# Binder edits against the Clostridium tryptophan synthase alpha chain

The target was the tryptophan synthase alpha chain from Clostridium.

Target sequence: MSNLKERLENRLAKNQKFFVAYVMVGEESLEKTYEDVLFLEKAGATLIELGVPFSDPVTDGVVIQESGIKSLKNGTTLADVLALVEKIRKVSDIPLLLMGYLNPFYKYGFENFFKEARRVGVEGVIIPDLPLEEFPLISDYVKNYGIDYIPFFSPTTPIERINSLCEVGGGFLYVVTSLGVTGEKDLDKESLRKALKEIKSHSSLPIAAGFGISSKEDIAGIIDSCDGVIVGTKIIKLLRANDYKGLEDLMEGFRV

Starting minibinder: SDEEDEAAERRLAEAFKRELRAMKGKPSYLREALIGRIAHDYNLEVIYEDNWQQLLEIYEEVTQ

Backbone model:
């Protein structure tokens, strides 16, 4: 078991919410990803979700699909992602999570992956296509190598399942909501806040919310109802544009 | 542009609806795996509410 939950709880005890920044490893190059991770830490990211490129674009979003395709064209492998983590660990202890789909981890070999992840300093994994019922595929490796499985709460997840997710998982509860519509400017943020408060009331882990966040106004609208936020596409777009001021502005409230 | 983003989101949503319909009669763990992929992808992207509602309706149909 990593110390991720404890680190997040210590931050929250100081009334400091947390920011999860997503990047696709190797979109431009491994060297650029290295520099981006260090900049995001300085700008206010509490932890980094490192995307492992995968060849099934149907399940990725438009921006993330493009990132993954670029990274695959650059030849980025899971082994390269692990080597990048090792390099980052020479200069930073920022929590690093690997986000990937199950098959690349299976093809690497589960035990070999978790052993190497522990050696290089990965704190946890996010595997959106691993349902709770299939957790036994990795449960011994999670336990034996002390890598957190980050539990995933989706729009189809019943609220009563949160206890089971928190029992097998660690770090935080990764919450995805169905409320992030851009075409409806008056979308009911009060319903989103109410749902997040209800989920939080059932969770023994800190909760982080994702809902297509594109501005600090989006964050401000819900941050009191959760412990942290998850930002992906906006981070990717700002990094592509080298808009470091935009990154600093987005994460302003999270720098410590 | 807004028009390009909407067109791309519509294509993605139609691909997800097709994949989810193909799960009818498959073991439940395959449907849950697909939902996890869809949810993570849409968490990091913007999606229009109508497409979410249609996906959730299809999910309900294929679980029965």
């Amino acid at each position: 078991m990593s110390n991720l939950k404890e680190r997040l709880e210590n931050r929250l005890a100081k009334n400091q919410k947390f920011f999860v920044a997503y990047v696709m490893v190797g979109e431009e190059s491994l060297e650029k990803t290295y520099e981006d991770v260090l900049f995001l830490e300085k700008a206010g990211a509490t932890l980094i979700e490192l995307g492992v490129p995968f060849s099934d674009p149907v399940t990725d979003g438009v921006v993330i699909q493009e990132s993954g395709i670029k990274s695959l064209k650059n030849g980025t492998t899971l082994a390269d992602v692990l080597a990048l983590v090792e390099k980052i660990r020479k200069v930073s202890d920022i929590p690093l999570l690997l986000m990937g789909y199950l098959n690349p981890f299976y093809k690497y070999g589960f035990e070999n992956f978790f052993k190497e992840a522990r050696r290089v300093g990965v704190e946890g994994v996010i595997i959106p296509d691993l349902p709770l019922e299939e957790f036994p595929l990795i449960s011994d490796y999670v336990k034996n190598y002390g890598i957190d499985y980050i539990p995933f709460f989706s729009p189809t997840t019943p609220i009563e399942r949160i206890n089971s997710l928190c029992e097998v998982g660690g770090g935080f509860l990764y919450v995805v909501t169905s409320l992030g519509v851009t075409g409806e400017k008056d979308l009911d943020k009060e319903s989103l806040r109410k749902a997040l408060k209800e989920i939080k009331s059932h969770s023994s882990l800190p909760i982080a919310a994702g809902f297509g966040i594109s501005s600090k106004e989006d964050i401000a609208g819900i941050i009191d109802s959760c412990d942290g936020v998850i930002v992906g596409t906006k981070i990717i777009k700002l990094l592509r544009a080298n808009d470091y001021k935009g990154l600093e502005d987005l994460m302003e409230g999270f720098r410590v | 542009s807004d028009e390009e983003d909407e067109a791309a989101e519509r294509r993605l949503a139609e691909a997800f609806k097709r994949e989810l319909r193909a799960m009818k009669g498959k073991p439940s763990y395959l449907r849950e795996a697909l939902i996890g992929r869809i949810a993570h992808d849409y968490n990091l992207e913007v999606i229009y509410e109508d497409n979410w509602q249609q996906l959730l309706e299809i999910y309900e149909e294929v679980t029965q």

All structures were predicted, and each effect came from comparing computed interfaces rather than from measurement.

## 1. Leu12Val and Ile47Arg

Once Leu12Val in helix 1 and Ile47Arg in a loop were introduced, predicted binding weakened relative to the parent, here the starting design. Neither could be placed reliably on the target, so contacts offered no explanation.

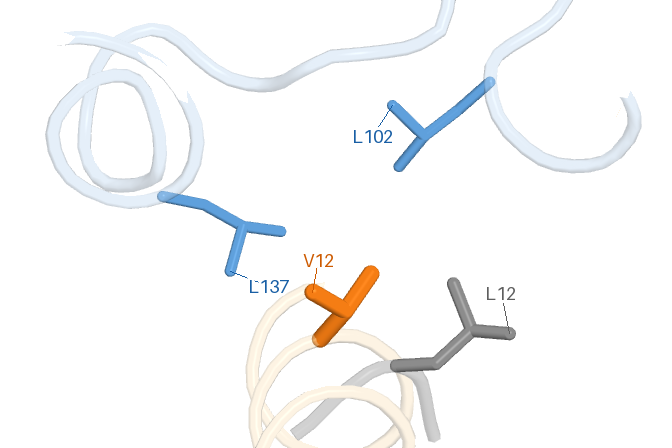
Leu12Val near target Leu102 and Leu137 (blue), with the old side chain gray, the new one orange and the parent overlaid on the new pose. These views use one predicted model apiece and draw its polar contacts as dashes; some don't hold up in repeat predictions, and the text doesn't count them.

## 2. Glu32Lys and Leu56Pro

For the Glu32Lys and Leu56Pro candidate, the computed verdict was an impaired binder. Its placement was uncertain. Proline may have disrupted helix 3, although the charge reversal in helix 2 could also have mattered.

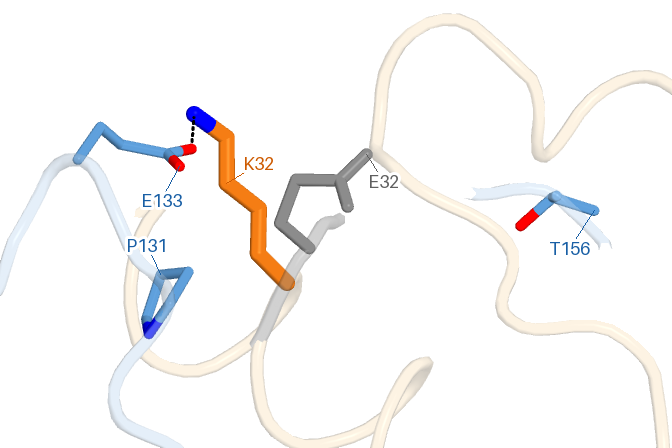
Glu32Lys beside target Pro131, Glu133 and Thr156.

## 3. Leu12Val and Asn43Asp

Carrying Leu12Val and Asn43Asp, the binder roughly matched the parent in predicted strength. A smaller hydrophobe in helix 1 and a new negative charge in helix 2 left the binding mode unresolved.

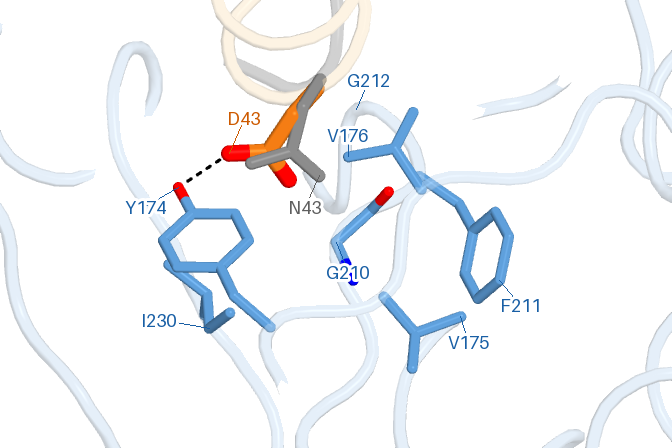
Asn43Asp among target Tyr174, Val176, Gly210 and Phe211.

## 4. Ile47Leu

With Ile47Leu, modelled binding became neither tighter nor weaker. This loop edit preserved size and hydrophobicity, and the binder still lacked a dependable position.

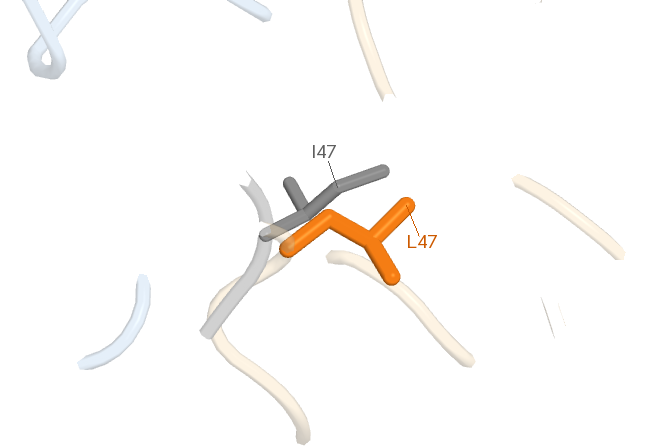
Ile47Leu, with no target residue near enough to draw.

## 5. His40Ile and Ile47Lys

The His40Ile and Ile47Lys candidate was predicted to be impaired. Helix 2 lost a hydrogen-bonding ring and the loop gained a charge, but the docking was too uncertain to implicate either.

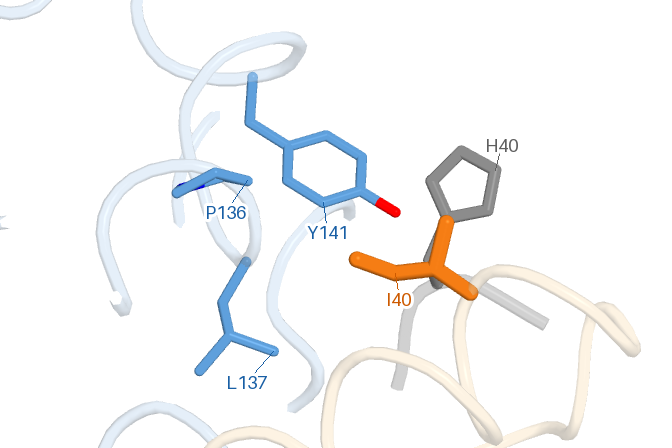
His40Ile near target Pro136, Leu137 and Tyr141, with the parent overlaid on the new pose.

## 6. Arg37Thr and Asn43Gly

Bearing Arg37Thr and Asn43Gly, the binder formed a weaker predicted interaction than the parent. Both replacements favor helices less and might have destabilized helix 2; no trustworthy contacts were available.

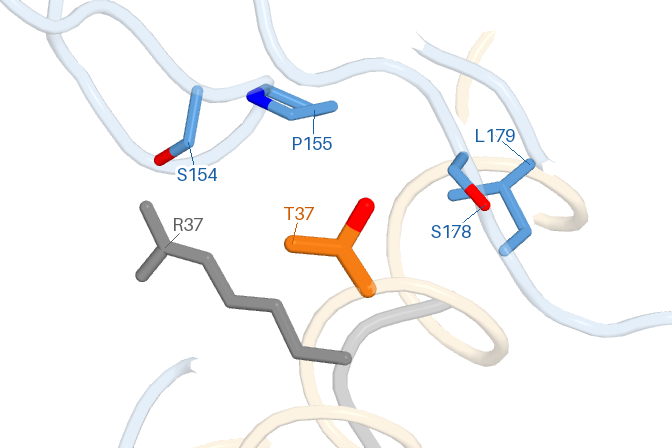
Arg37Thr near target Ser154, Pro155, Ser178 and Leu179, with the parent overlaid on the new pose.

## 7. Glu6Ala and Phe16Tyr

After Glu6Ala and Phe16Tyr were introduced, expected affinity stayed about the same. Removing a charge and adding a hydroxyl in helix 1 did not settle the binder's placement.

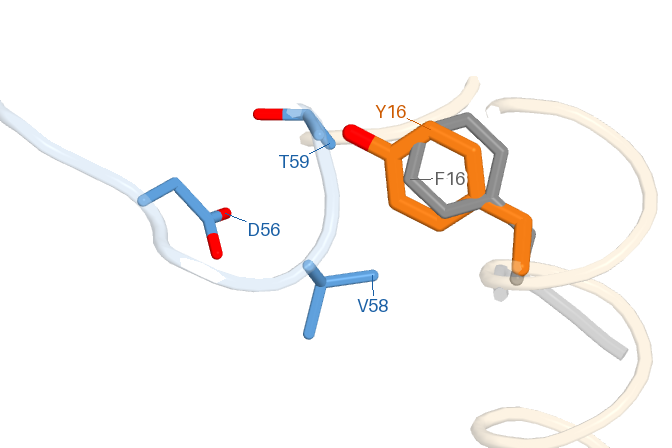
Phe16Tyr beside target Asp56, Val58 and Thr59.

## 8. Ile35Leu and Ala39Val

For Ile35Leu with Ala39Val, the prediction was an equivalent binder. Both helix 2 positions remained aliphatic, and the complex remained poorly defined.

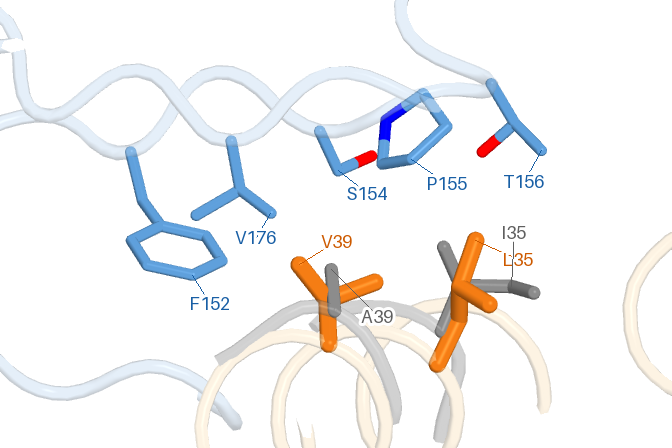
Ile35Leu and Ala39Val near target Phe152, Pro155, Thr156 and Val176.

## 9. Asp41Arg

Carrying Asp41Arg, the binder was modelled to hold the target about as well as the parent. Reversing this helix 2 charge brought no reliable binding geometry.

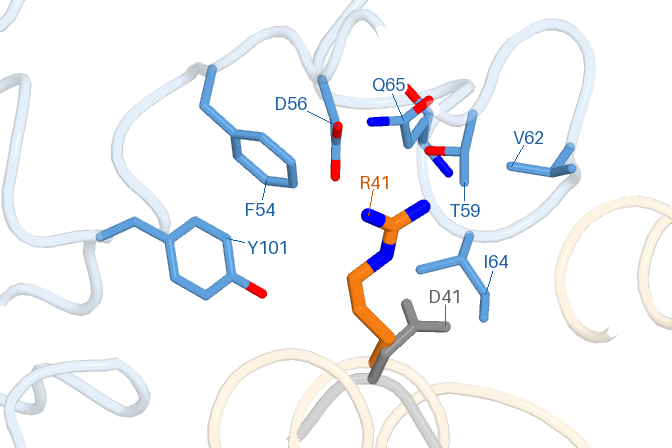
Asp41Arg near target Asp56, Val62, Gln65 and Tyr101.

## 10. Ala33Tyr

Once Ala33Tyr was introduced, computed binding weakened. A bulky ring on helix 2 may have been hard to accommodate, though the placement was too doubtful to tell. The starting design remained the parent.

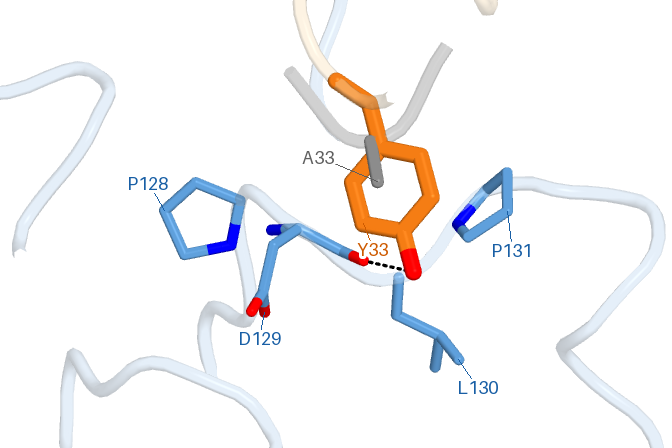
Ala33Tyr beside target Pro128, Asp129, Leu130 and Pro131.

## 11. Phe16Tyr and Trp52Phe

For Phe16Tyr with Trp52Phe, the predicted verdict was a greatly improved binder, and both edits were carried forward. The complex now had a defined arrangement. Binder Phe52, in helix 3, rested against target Pro155, while binder Tyr16 made no consistent contact.

Aromatic rings pack well against proline, and phenylalanine may have fitted where tryptophan was too large. Phe16Tyr had brought no gain alongside Glu6Ala, but neither edit was tested alone, so the credit belonged to the pair.

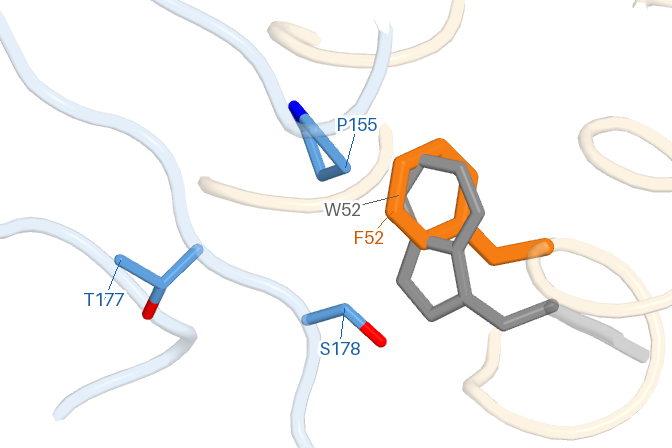
Trp52Phe beside target Pro155, Thr177 and Ser178.

## 12. Ala39Phe

Carrying Ala39Phe, the binder formed a weaker predicted interaction than its new parent. The helix 2 alanine had packed against target Phe152; phenylalanine instead met target Ser154 and Pro155, and the binder shifted.

Binder Glu32 lost its salt bridge to target Arg161, and binder Glu45 left target Thr233. Gains elsewhere, including a salt bridge from binder Asp5 to target Lys237, did not compensate. The ring probably exceeded the available space.

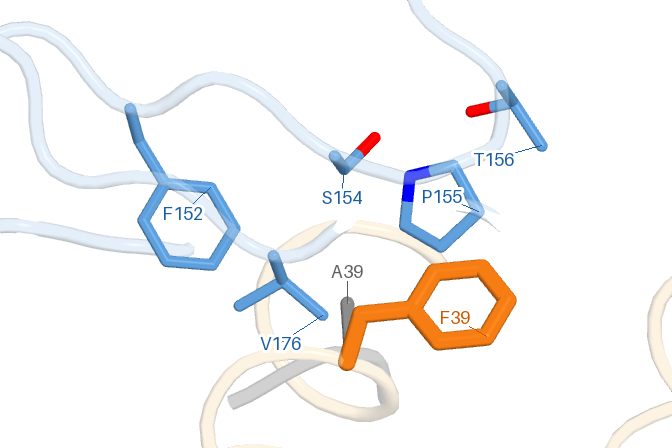
Ala39Phe among target Phe152, Ser154, Pro155 and Val176.

## 13. Asn43Ala

With Asn43Ala, modelled binding became much tighter, and this candidate became the parent. The helix 2 asparagine had hydrogen-bonded to target Tyr174 and the backbone of target Phe211. Alanine gave up those bonds, packed against Tyr174 and kept contact with target Val176 and Gly210.

Elsewhere, binder Ala39 reached target Val176, binder Glu19 met target Val58, and binder Asp5 paired with target Lys237, while the bridge to target Arg161 was lost. Burying an amide means stripping away its water, a cost that asparagine's hydrogen bonds may not have repaid.

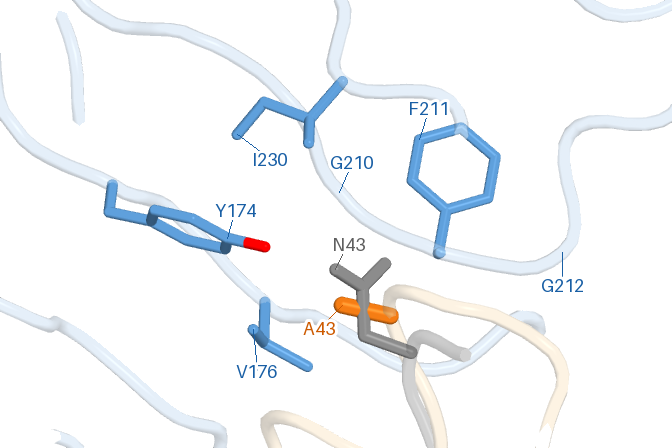
Asn43Ala among target Tyr174, Val176, Gly210 and Phe211.

## 14. Ala43Ile and Leu56Ala

The Ala43Ile and Leu56Ala candidate was computed to be impaired. Binder Ile43 kept target Val176 and Gly210 and gained a backbone hydrogen bond to target Thr233, but lost target Tyr174. In helix 3, binder Leu56 had leaned on target Pro155, whereas alanine only grazed target Thr156.

The binder moved, separating its Tyr42 from target Phe211 and breaking the bond between the backbones of its Leu44 and target Thr233. Crowding at position 43, lost packing at 56, or both could have been responsible.

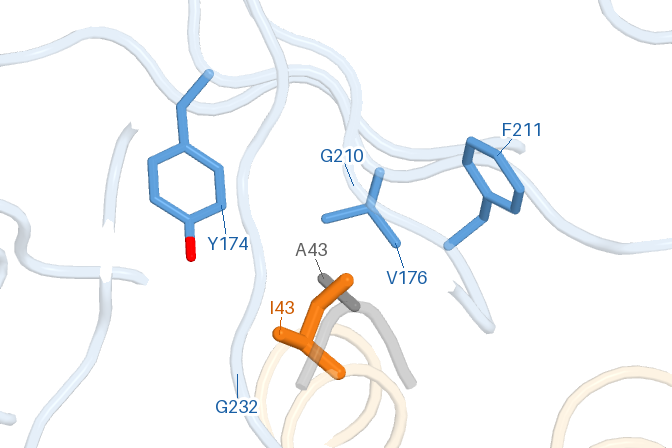
Ala43Ile among target Tyr174, Val176, Gly210 and Gly232.

## 15. Glu4Asp

Bearing Glu4Asp, the binder was on a par with the parent in expected strength. This helix 1 position kept its charge, and neither side chain steadily engaged the target.

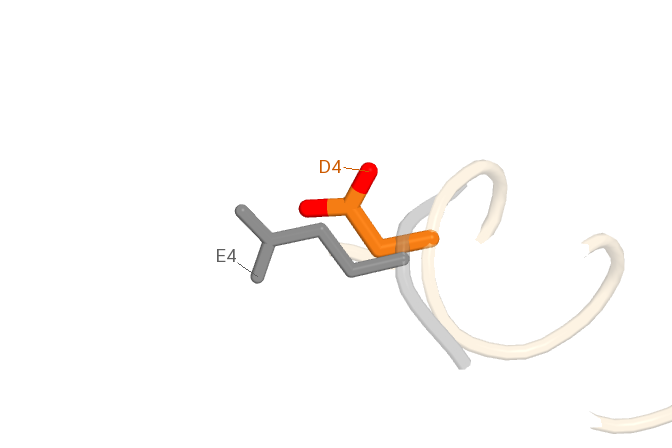
Glu4Asp, with no target residue close enough to show.

## 16. Tyr29Ser

Once Tyr29Ser was introduced, predicted affinity was essentially unchanged. Both ring and serine, in helix 2, touched target Glu133, suggesting that aromatic bulk was dispensable. Binder Glu32 regained its bridge to target Arg161, but the edit was not kept.

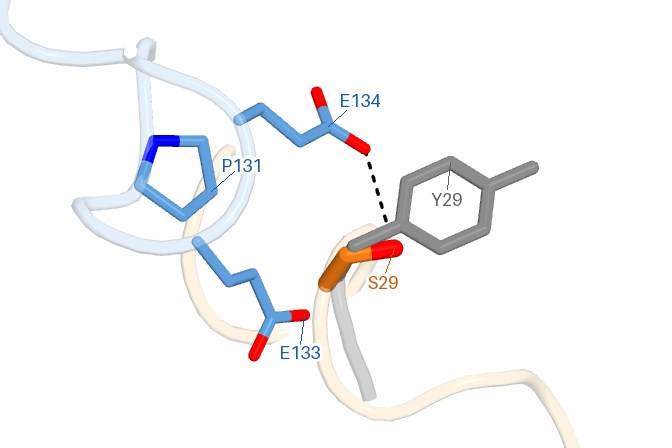
Tyr29Ser beside target Pro131, Glu133 and Glu134.

## 17. Arg18Ile and Glu45Gly

For Arg18Ile with Glu45Gly, the modelled verdict was an improved binder, and both edits entered the parent. Position 18, in helix 1, had no lasting target contact before or after. The loop glutamate had packed against target Gly212 and Thr233, which glycine merely brushed.

Binder Tyr42 gained a backbone-to-backbone hydrogen bond with target Gly212, and binder Tyr16 met target Val63, while binder Glu19 left target Val58. Glycine's small size and flexibility may have let the neighboring backbone settle closer, although the edits were not separated.

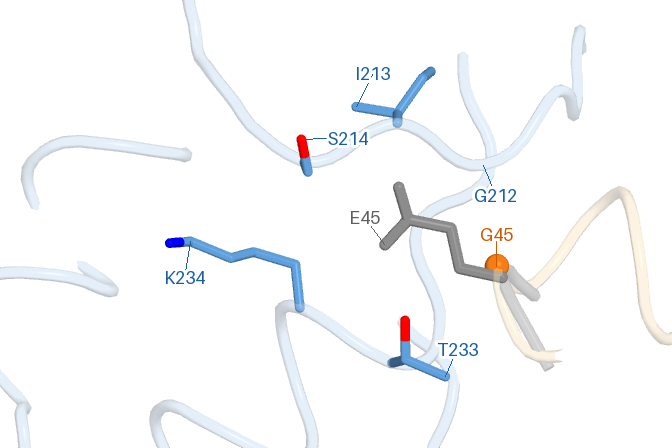
Glu45Gly near target Gly212, Ile213, Thr233 and Lys234.

## 18. Tyr16Glu and Leu44Thr

Carrying Tyr16Glu and Leu44Thr, the binder about equalled the parent in computed strength, and neither edit was retained. Glutamate only skimmed target Val63, where tyrosine had packed. Threonine, in helix 2, lost leucine's contact with target Gly232 but kept target Tyr22 and the backbone bonds to target Thr233.

Other changes may have balanced out: binder Ala8 and Leu12 met target Glu66 and Gln65, respectively, while binder Ala15 left target Val62 and binder Asp41 lost its hydrogen bond to Gln65.

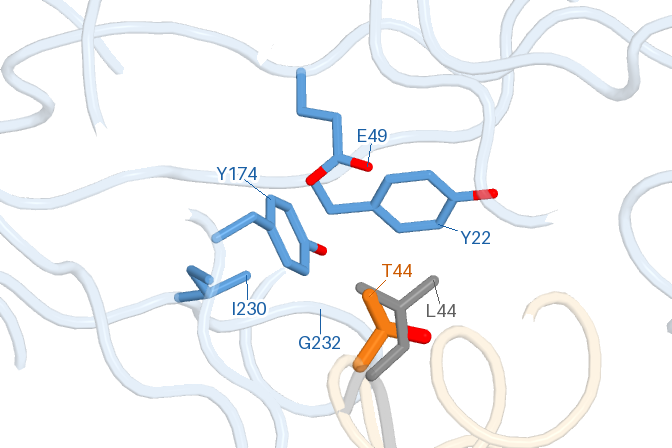
Leu44Thr among target Tyr22, Glu49, Tyr174 and Gly232.

## What the predictions favored

The best design was candidate 17, predicted to bind far better than the start. It carried Phe16Tyr, Arg18Ile, Asn43Ala, Glu45Gly and Trp52Phe.

Final sequence: SDEEDEAAERRLAEAYKIELRAMKGKPSYLREALIGRIAHDYALGVIYEDNFQQLLEIYEEVTQ

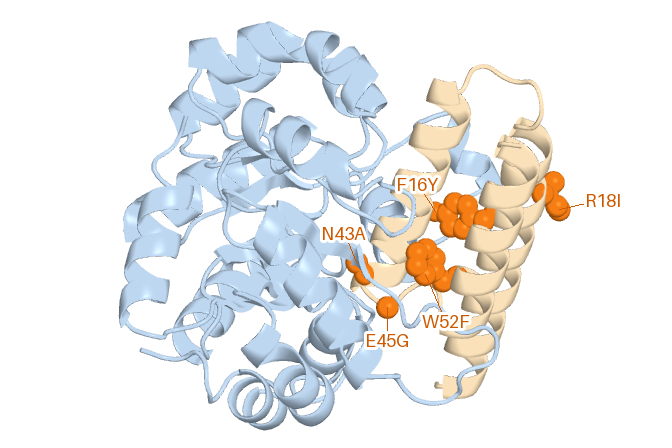
The final complex, with the target pale blue, the binder pale orange and side chains that differ from the start as orange spheres.

Helix 2 carried the center of the modelled interface. Binder His40 hydrogen-bonded to target Glu49 and Tyr174, and binder Arg37 formed a salt bridge with target Asp129, though neither was edited alone. The backbone of binder residues 42 to 44 bonded to target Gly212 and Thr233. On the flanks, helix 1 covered target Val62 and Val63, while binder Phe52 and Leu56 lay against target Pro155.

The predictions favored alanine at binder positions 39 and 43 and, on the evidence of paired edits, phenylalanine at 52, glycine at 45 and leucine at 56. They tolerated smaller side chains at 4 and 29. They disfavored large rings at 33 and 39, an amide at 43, and combinations that put isoleucine or glycine at 43 or removed the leucine at 56.